Scientist: Which surface of the target, a SnoaL-like protein from Ilumatobacter fluminis, does this minibinder cover?

The target sequence: MTAARRADVLAATLRALATYDRDVLTRTLAPDVRVWTPELATATRDELLAAIDQRDEAFGDVSVEVRPLDVGGLQACAEWTMSTQLVGSIELASGDVLEPNGSKIFLNGVAVADFDGDTIAALRQYWNVDSLYAQLGIER

The starting binder: MEREEAKEILLEALREELGEEYEDLSEEELEEILDSDDGQLVIAVIQAYIRIFWGEEDYENIFDAAFDLVEERFGIN

Predicted structure:
């Protein structure tokens, strides 16, 4: 697999994570993919799919842009930007329910993927958690 | 600019991970690390994170991300 192909697979994965596209994720992620983000850590693809299913109704109008970064080896790296809107209620860890108020959310991050053959075996993401919570109106 | 800053942050994270072993690395060995696939990956991520934090000085969060990757890529364990 070429570096350009790996970059395309990562971009497709990032878009699918944001749009909850299970068919794409099943094709791009290894069954035993390990995923780390500021909000979750999962050890299998099925665990990841279950985690993202919990959020598919709360956020709408998702737009994702992906900017690949030049890296070598059997890996890919990309910056991404996401905009979305809170359209459903979400339950915070405190037990409080955050109601939709038309808030627009903008989040920037970076993703690192390690490949095993044609699929992603490990995915790490980094973003500004404090910025996200501030946009949601959550005090820290 | 961002690249040179990212290299410095990578080297600081390497020093934290490797401890006394860092002091045994020659300039040539450090250059090999910086030029390696893993080194270039960490530099790219740090550069991206500096851009993401464009309005805030949050060195600790950038360093924590850099150290996380350095530990993963260059750690013994």
């Amino acid at each position: 697999m070429t570096a350009a192909r790996r970059a395309d697979v990562l971009a497709a994965t990032l878009r699918a994570l944001a749009t909850y596209d299970r068919d794409v994720l099943t094709r791009t992620l290894a069954p035993d993919v390990r995923v780390w983000t500021p909000e979750l850590a999962t050890a299998t693809r099925d665990e990841l799919l279950a985690a993202i299913d919990q959020r598919d109704e709360a956020f709408g109008d998702v737009s994702v842009e992906v900017r690949p970064l030049d890296v070598g080896g059997l890996q890919a790296c990309a910056e991404w930007t996401m905009s979305t809107q809170l359209v459903g209620s979400i339950e915070l860890a405190s037990g409080d329910v955050l109601e939709p108020n038309g808030s627009k959310i903008f989040l920037n991050g970076v993703a690192v993927a390690d490949f095993d053959g044609d699929t992603i075996a490990a995915l790490r993401q980094y973003w500004n958690v404090d910025s996200l919570y501030a946009q949601l109106g959550i005090e820290r | 600019m961002e690249r040179e800053e990212a290299k410095e942050i990578l080297l600081e994270a390497l020093r934290e991970e490797l401890g006394e072993e860092y002091e045994d690395l020659s300039e040539e060995e450090l250059e090999e690390i910086l030029d390696s696939d893993d080194g270039q990956l960490v530099i790219a991520v740090i550069q991206a994170y500096i851009r993401i934090f464009w309005g805030e000085e949050d060195y600790e969060n950038i360093f924590d991300a850099a150290f996380d990757l350095v530990e993963e890529r260059f750690g013994i364990n």

Colleague: Its fourth and fifth helices lie across the target's beta strands and adjoining loops, where nonpolar side chains sit among charged ones. Every structure here is computed, and every verdict on binding comes from a prediction about the interface rather than a measurement.

Scientist: Take Arg73Leu. The binder's Arg73, in helix 5, forms a salt bridge with target Asp114 and a hydrogen bond with Gln75. What happens?

Colleague: The swap is a predicted loss, and the variant has no reliable placement on the target. Leucine can make neither polar interaction, which probably explains it.

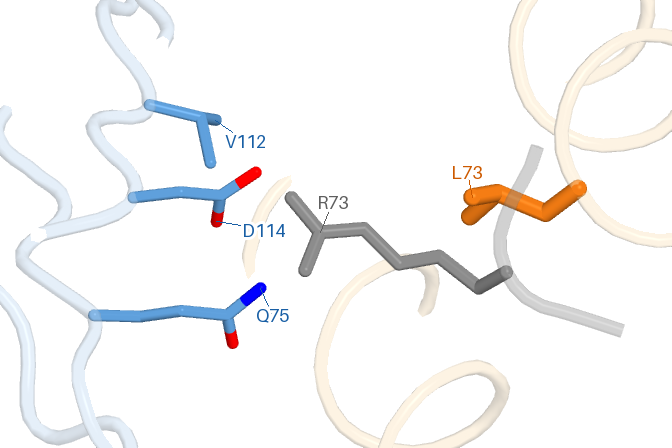
Arg73Leu near target Gln75, Val112 and Asp114, with the old side chain gray, the new one orange and target residues blue. These views use one predicted model apiece and draw its polar contacts as dashes; the text follows the consensus of the predictions, so the two can differ.

Scientist: What about Gln40Asp with Phe53Glu, in binder helix 4? Gln40 has no lasting contact, while Phe53 rests against target Asn128.

Colleague: Together they are computed to be strongly unfavorable, leaving the binding geometry uncertain. Replacing a packed ring with a charge may be costly, but the swaps aren't tested separately.

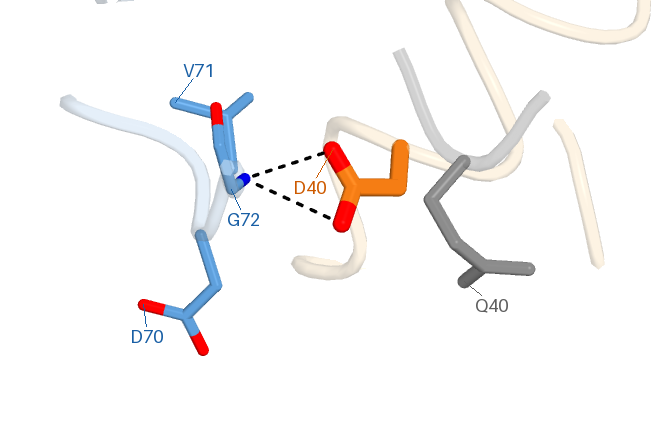
Gln40Asp beside target Asp70, Val71 and Gly72.

Scientist: The binder's Arg51, in helix 4, pairs with target Glu79 but also sits near the positive Arg67. How does Arg51Phe fare?

Colleague: It is expected to reduce affinity, and no dependable pose emerges. The salt bridge is probably worth more than any relief from repulsion.

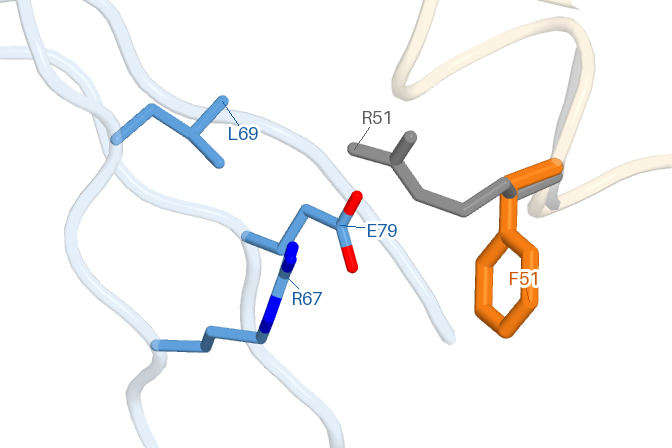
Arg51Phe, overlaid on the earlier design's pose, with target Arg67, Leu69 and Glu79.

Scientist: And Ala48Lys? This alanine in binder helix 4 nestles against target Glu79 and Val110.

Colleague: That is a large predicted loss, without a trustworthy pose. Lysine could in principle pair with Glu79, but there may be no room for it.

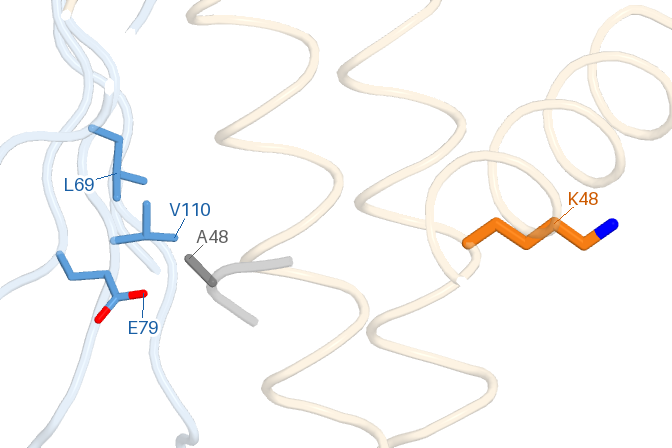
Ala48Lys, overlaid on the earlier design's pose, with target Leu69, Glu79 and Val110.

Scientist: Suppose Ala48Tyr, at that same spot, comes with Asp37Ser. The binder's Asp37 lies against the target's Gly72 and Gly73 loop, hydrogen-bonding to the Gly73 backbone.

Colleague: The pair is predicted to destabilize the complex greatly, and its arrangement is unclear. Tyrosine may crowd the sheet, though serine could also weaken the hold on the loop.

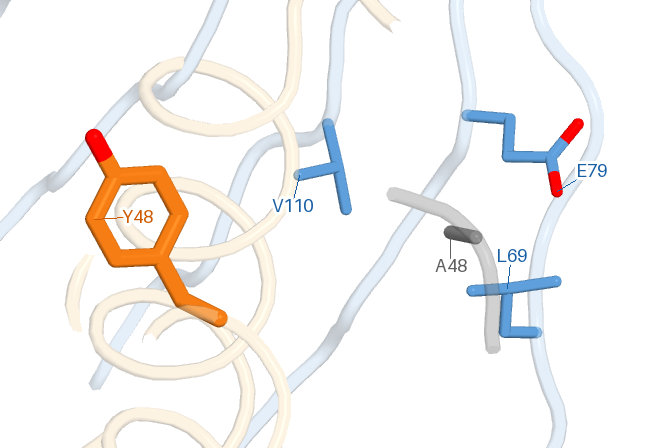
Ala48Tyr, overlaid on the earlier design's pose, with target Leu69, Glu79 and Val110.

Scientist: What does Ala48Phe do alone, replacing the methyl group against target Glu79 and Val110?

Colleague: It is predicted to be highly deleterious, again with no well-defined pose. Charged and aromatic replacements both fare poorly, suggesting that size is the problem.

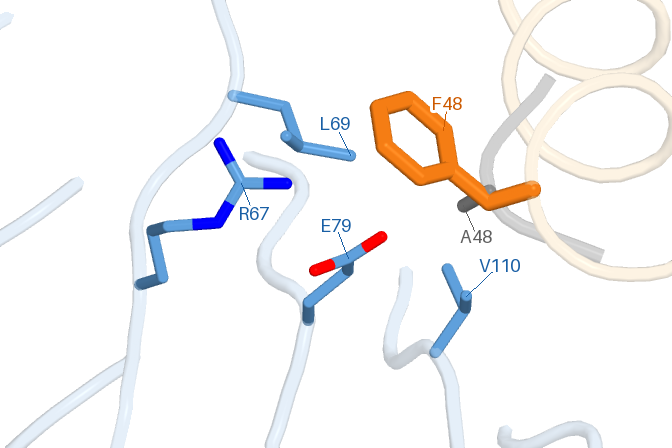
Ala48Phe with target Arg67, Leu69, Glu79 and Val110.

Scientist: How about Tyr49Leu? The binder's Tyr49, also in helix 4, leans on target Tyr126 and Trp127.

Colleague: It is expected to enhance affinity greatly, and this becomes the best design so far. Leucine keeps the Tyr126 contact but not Trp127, and binder Glu72 loses its salt bridge to Arg124. Those contacts don't explain the gain; perhaps a smaller nonpolar side chain lets the helix seat better.

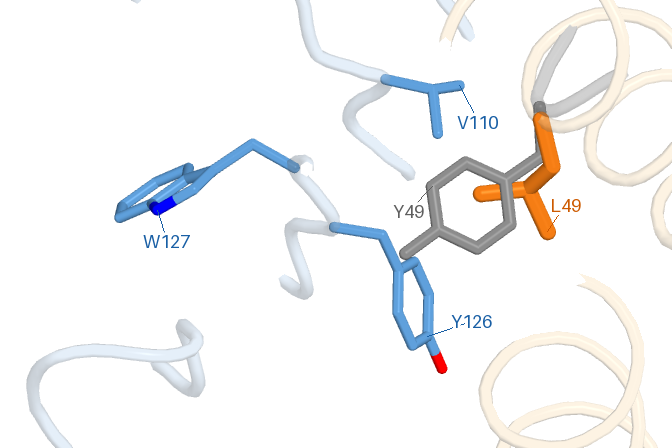
Tyr49Leu with target Val110, Tyr126 and Trp127.

Scientist: With Leu49 carried forward, consider Asn61Tyr and Leu69His in binder helix 5. Asn61 only grazes target Asp130, and Leu69 just brushes Arg124 and Tyr126.

Colleague: A large loss is predicted. Tyr61 hydrogen-bonds to the target's Trp127 backbone, while His69 meets Val112 and hydrogen-bonds to Tyr126. Among other shifts, binder Leu41 leaves target Cys77, and binder Val45 moves from Val110 to Tyr126. Disturbed packing along helix 4 may outweigh the new bonds.

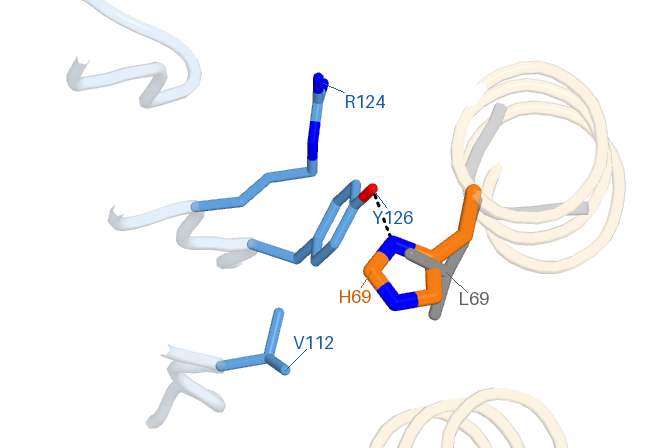
Leu69His with target Val112, Arg124 and Tyr126.

Scientist: And Asn61Lys with Leu69Phe, replacing the same lightly touching residues?

Colleague: This pair is computed to be favorable, and both swaps join Leu49 in the best design so far. Lys61 forms a salt bridge with target Asp130. Phe69 lies against Val112, Arg124 and Tyr126, its backbone hydrogen-bonding to Tyr126. Target Gln75 now bonds to binder Asp38 instead of Arg73. Charge pairing and fuller nonpolar packing could both help, so neither swap gets sole credit.

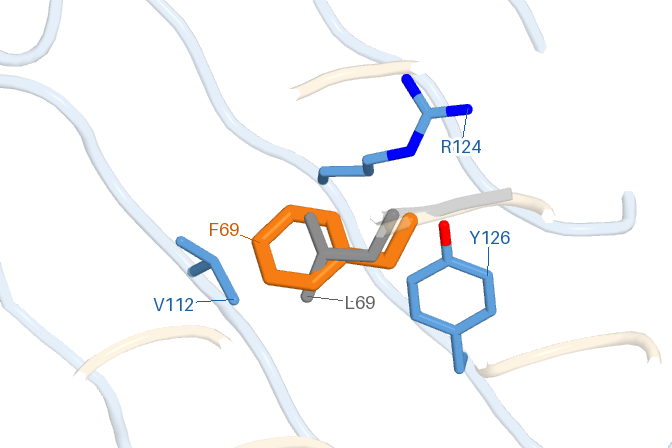
Leu69Phe with target Val112, Arg124 and Tyr126.

Scientist: From that design, what about Glu32Lys in binder helix 3 with Gln47Glu in helix 4? Neither original residue keeps contact with the target.

Colleague: The pair is predicted to be neutral and isn't retained. The replacements don't engage the target either, so their charges probably matter little.

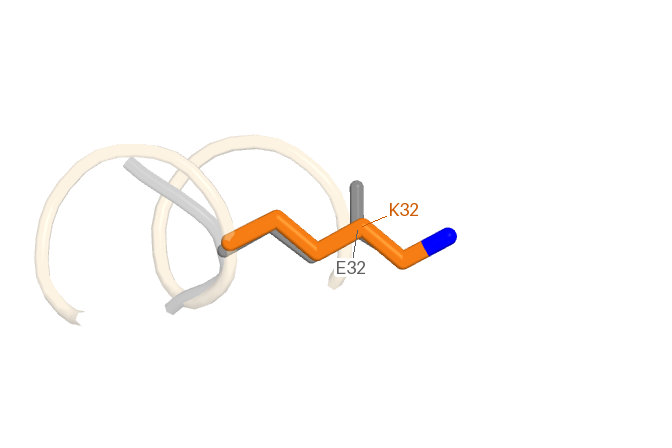
Glu32Lys, with no target residue near enough to draw.

Scientist: What of Leu11Lys, in binder helix 1, away from the interface?

Colleague: Predicted affinity is essentially unchanged, and leucine stays. Lysine likewise makes no steady contact, which presumably explains it.

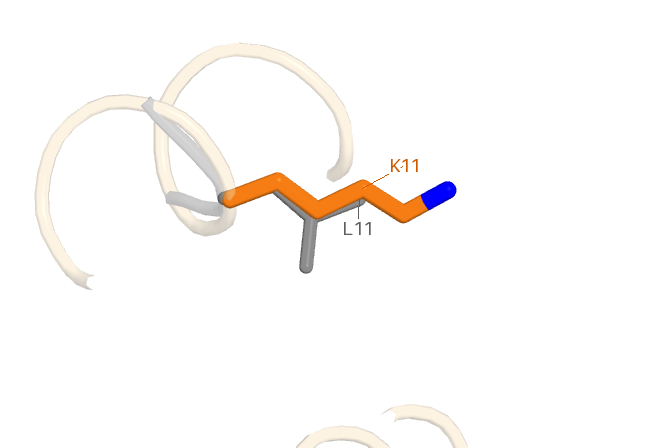
Leu11Lys, with no target residue close enough to show.

Scientist: And Tyr22Phe? That tyrosine in binder helix 2 has no regular partner on the target.

Colleague: Neither gain nor loss is predicted, so it isn't adopted. Phenylalanine stays clear of the target too, and the hydroxyl seems unimportant to the interface.

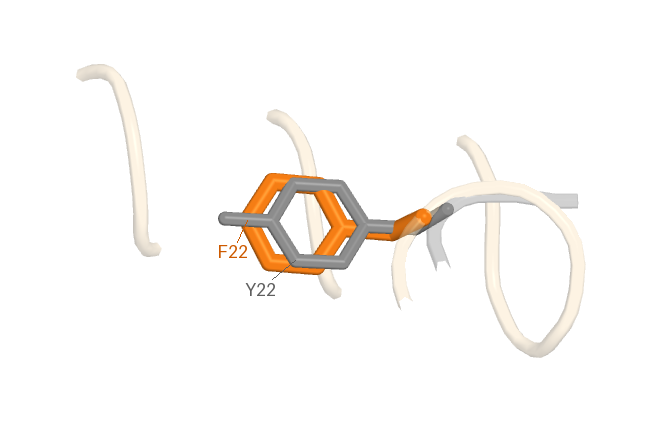
Tyr22Phe, with no target residue nearby to display.

Scientist: The binder's Glu72, in helix 5, lies against target Arg124. What comes of Glu72Asp?

Colleague: It is computed to be neutral, and glutamate remains. Aspartate keeps the contact and forms a salt bridge with Arg124. That brings no evident benefit, perhaps because binder Asp68 already pairs with this arginine.

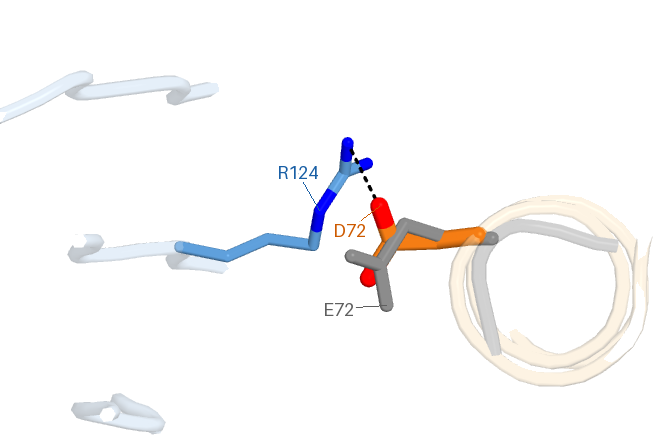
Glu72Asp beside target Arg124.

Scientist: How does Leu41Met do? Leu41, in binder helix 4, sits among target Val71, Gln75, Cys77 and Val112.

Colleague: The swap is predicted to destabilize the complex. Methionine touches the same residues, and binder Asp37 regains contact with target Gly72, so the contacts offer no explanation. Branched leucine may fit more snugly than a flexible chain.

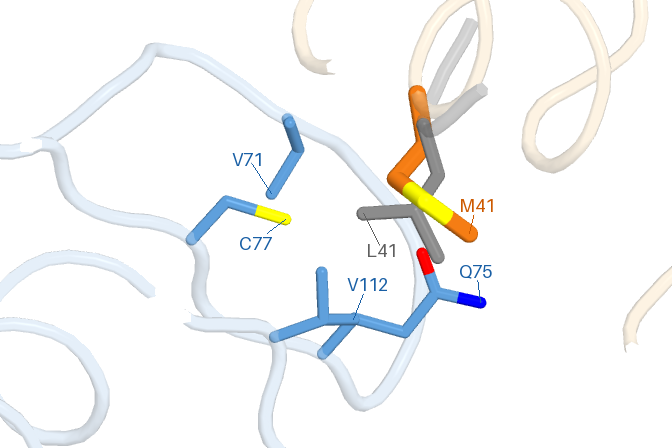
Leu41Met among target Val71, Gln75, Cys77 and Val112.

Scientist: Take Phe53Gln with Glu72Lys. The binder's Phe53 rests on target Asn128, and Glu72 on Arg124.

Colleague: They are expected to reduce affinity sharply. Gln53 hydrogen-bonds to Asn128, Lys72 puts a positive charge beside Arg124, and binder Phe69 loses its backbone bond to Tyr126. Repulsion and the missing ring are both plausible causes.

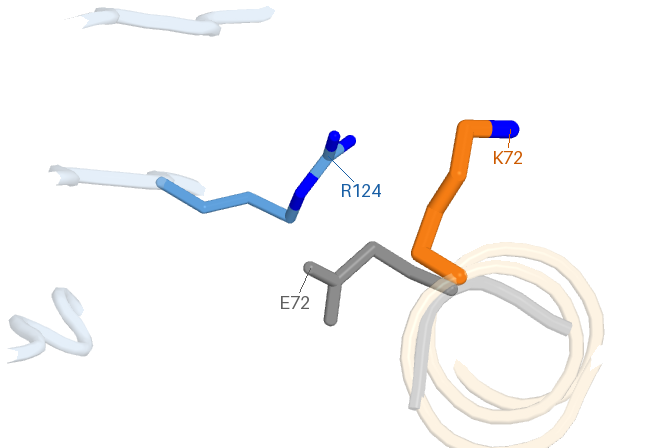
Glu72Lys beside target Arg124.

Scientist: What about Leu49Val with Asp68Ser? Both original binder residues touch target Tyr126. Asp68, in helix 5, also hydrogen-bonds to it and forms a salt bridge with Arg124.

Colleague: The combination is predicted to be strongly deleterious. Val49 only skims target Val110, Ser68 holds no steady contact, and packing shifts along helix 4. Both shorter side chains let go of Tyr126, and the salt bridge disappears, which likely accounts for it.

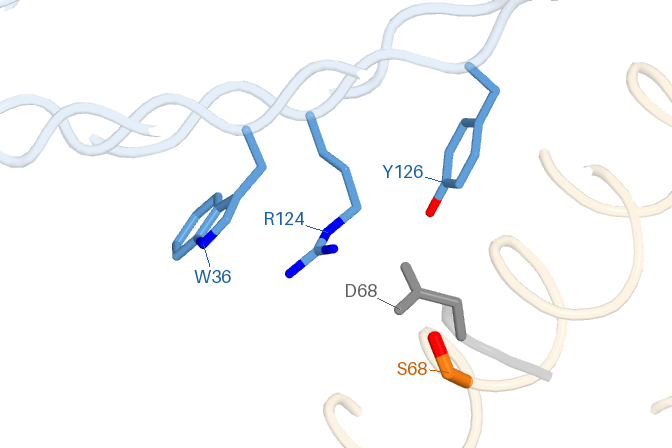
Asp68Ser with target Trp36, Arg124 and Tyr126.

Scientist: And Asp38Ile with Arg73Ala? The binder's Asp38, in helix 4, hydrogen-bonds to target Gln75, while Arg73 pairs with Asp114.

Colleague: That comes out as a large predicted loss. Ile38 scarcely reaches Gln75, and Ala73 has no lasting partner. New contacts elsewhere, including a salt bridge from binder Glu72 to Arg124, apparently cannot replace these polar links.

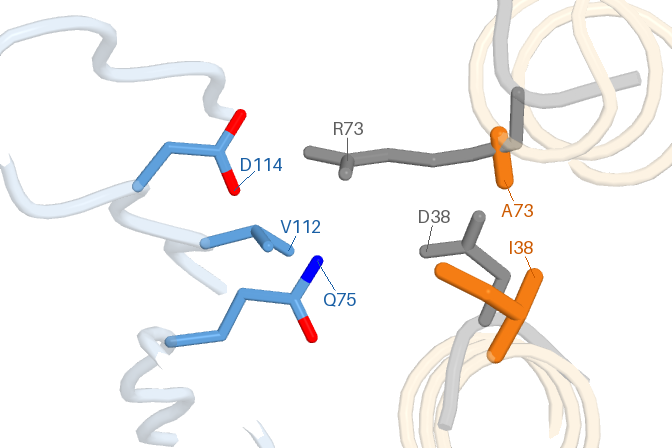
Arg73Ala and Asp38Ile with target Gln75, Val112 and Asp114.

Scientist: What does Arg73His do alone, in place of that bridge to target Asp114?

Colleague: It is computed to be very unfavorable. Histidine only brushes target Gln75. Binder Asp38 loses its bond to Gln75, and Asp68 its polar links to Arg124 and Tyr126, though Glu72 pairs with Arg124. Like leucine and alanine, mostly uncharged histidine probably lacks the reach and charge that Asp114 calls for.

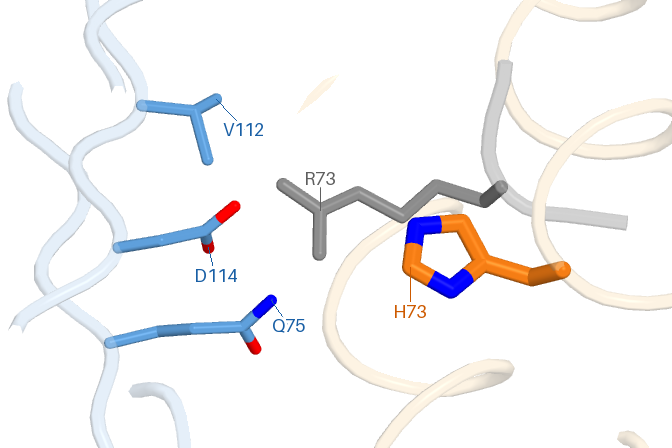
Arg73His with target Gln75, Val112 and Asp114.

Scientist: Which design is best overall?

Colleague: The one carrying Tyr49Leu, Asn61Lys and Leu69Phe. It shows a large predicted gain over the start, with a confidently modelled interface.

Its sequence: MEREEAKEILLEALREELGEEYEDLSEEELEEILDSDDGQLVIAVIQALIRIFWGEEDYEKIFDAAFDFVEERFGIN

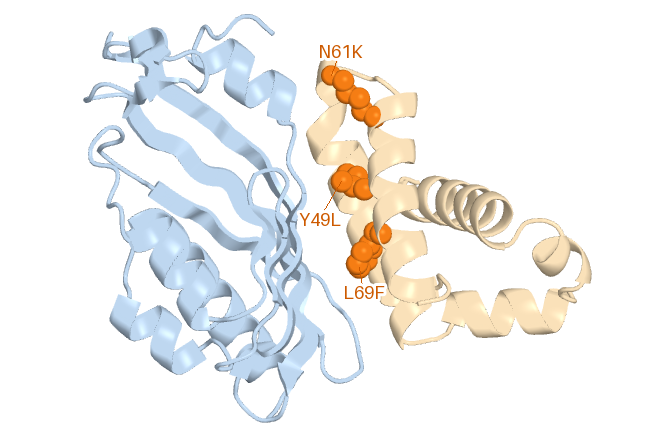
The final complex, with the target pale blue, the binder pale orange and side chains that differ from the start as orange spheres.

Scientist: So what does this target want from a binder?

Colleague: The predictions favor a closely fitted nonpolar center. On the binder, that means leucine at 41 against target Val71, Cys77 and Val112, small alanine at 48, and leucine at 49 against Tyr126. Binder Val45 and Ile52, never swapped, cover target Val110. Phenylalanines at 53 and 69 look suitable, although those positions change only in paired swaps.

Around that center, the predictions favor complementary charges: binder Arg51 with target Glu79, and Arg73 with Asp114. Paired swaps also support binder Lys61 with Asp130, Asp68 with Arg124 and Tyr126, and Asp38 with Gln75. Either acid suits binder position 72.

They argue against bulk at 48, methionine at 41, replacing either arginine, and probably a positive charge beside target Arg124. An added hydrogen bond or salt bridge doesn't ensure a predicted gain, and the swaps away from the interface make little difference.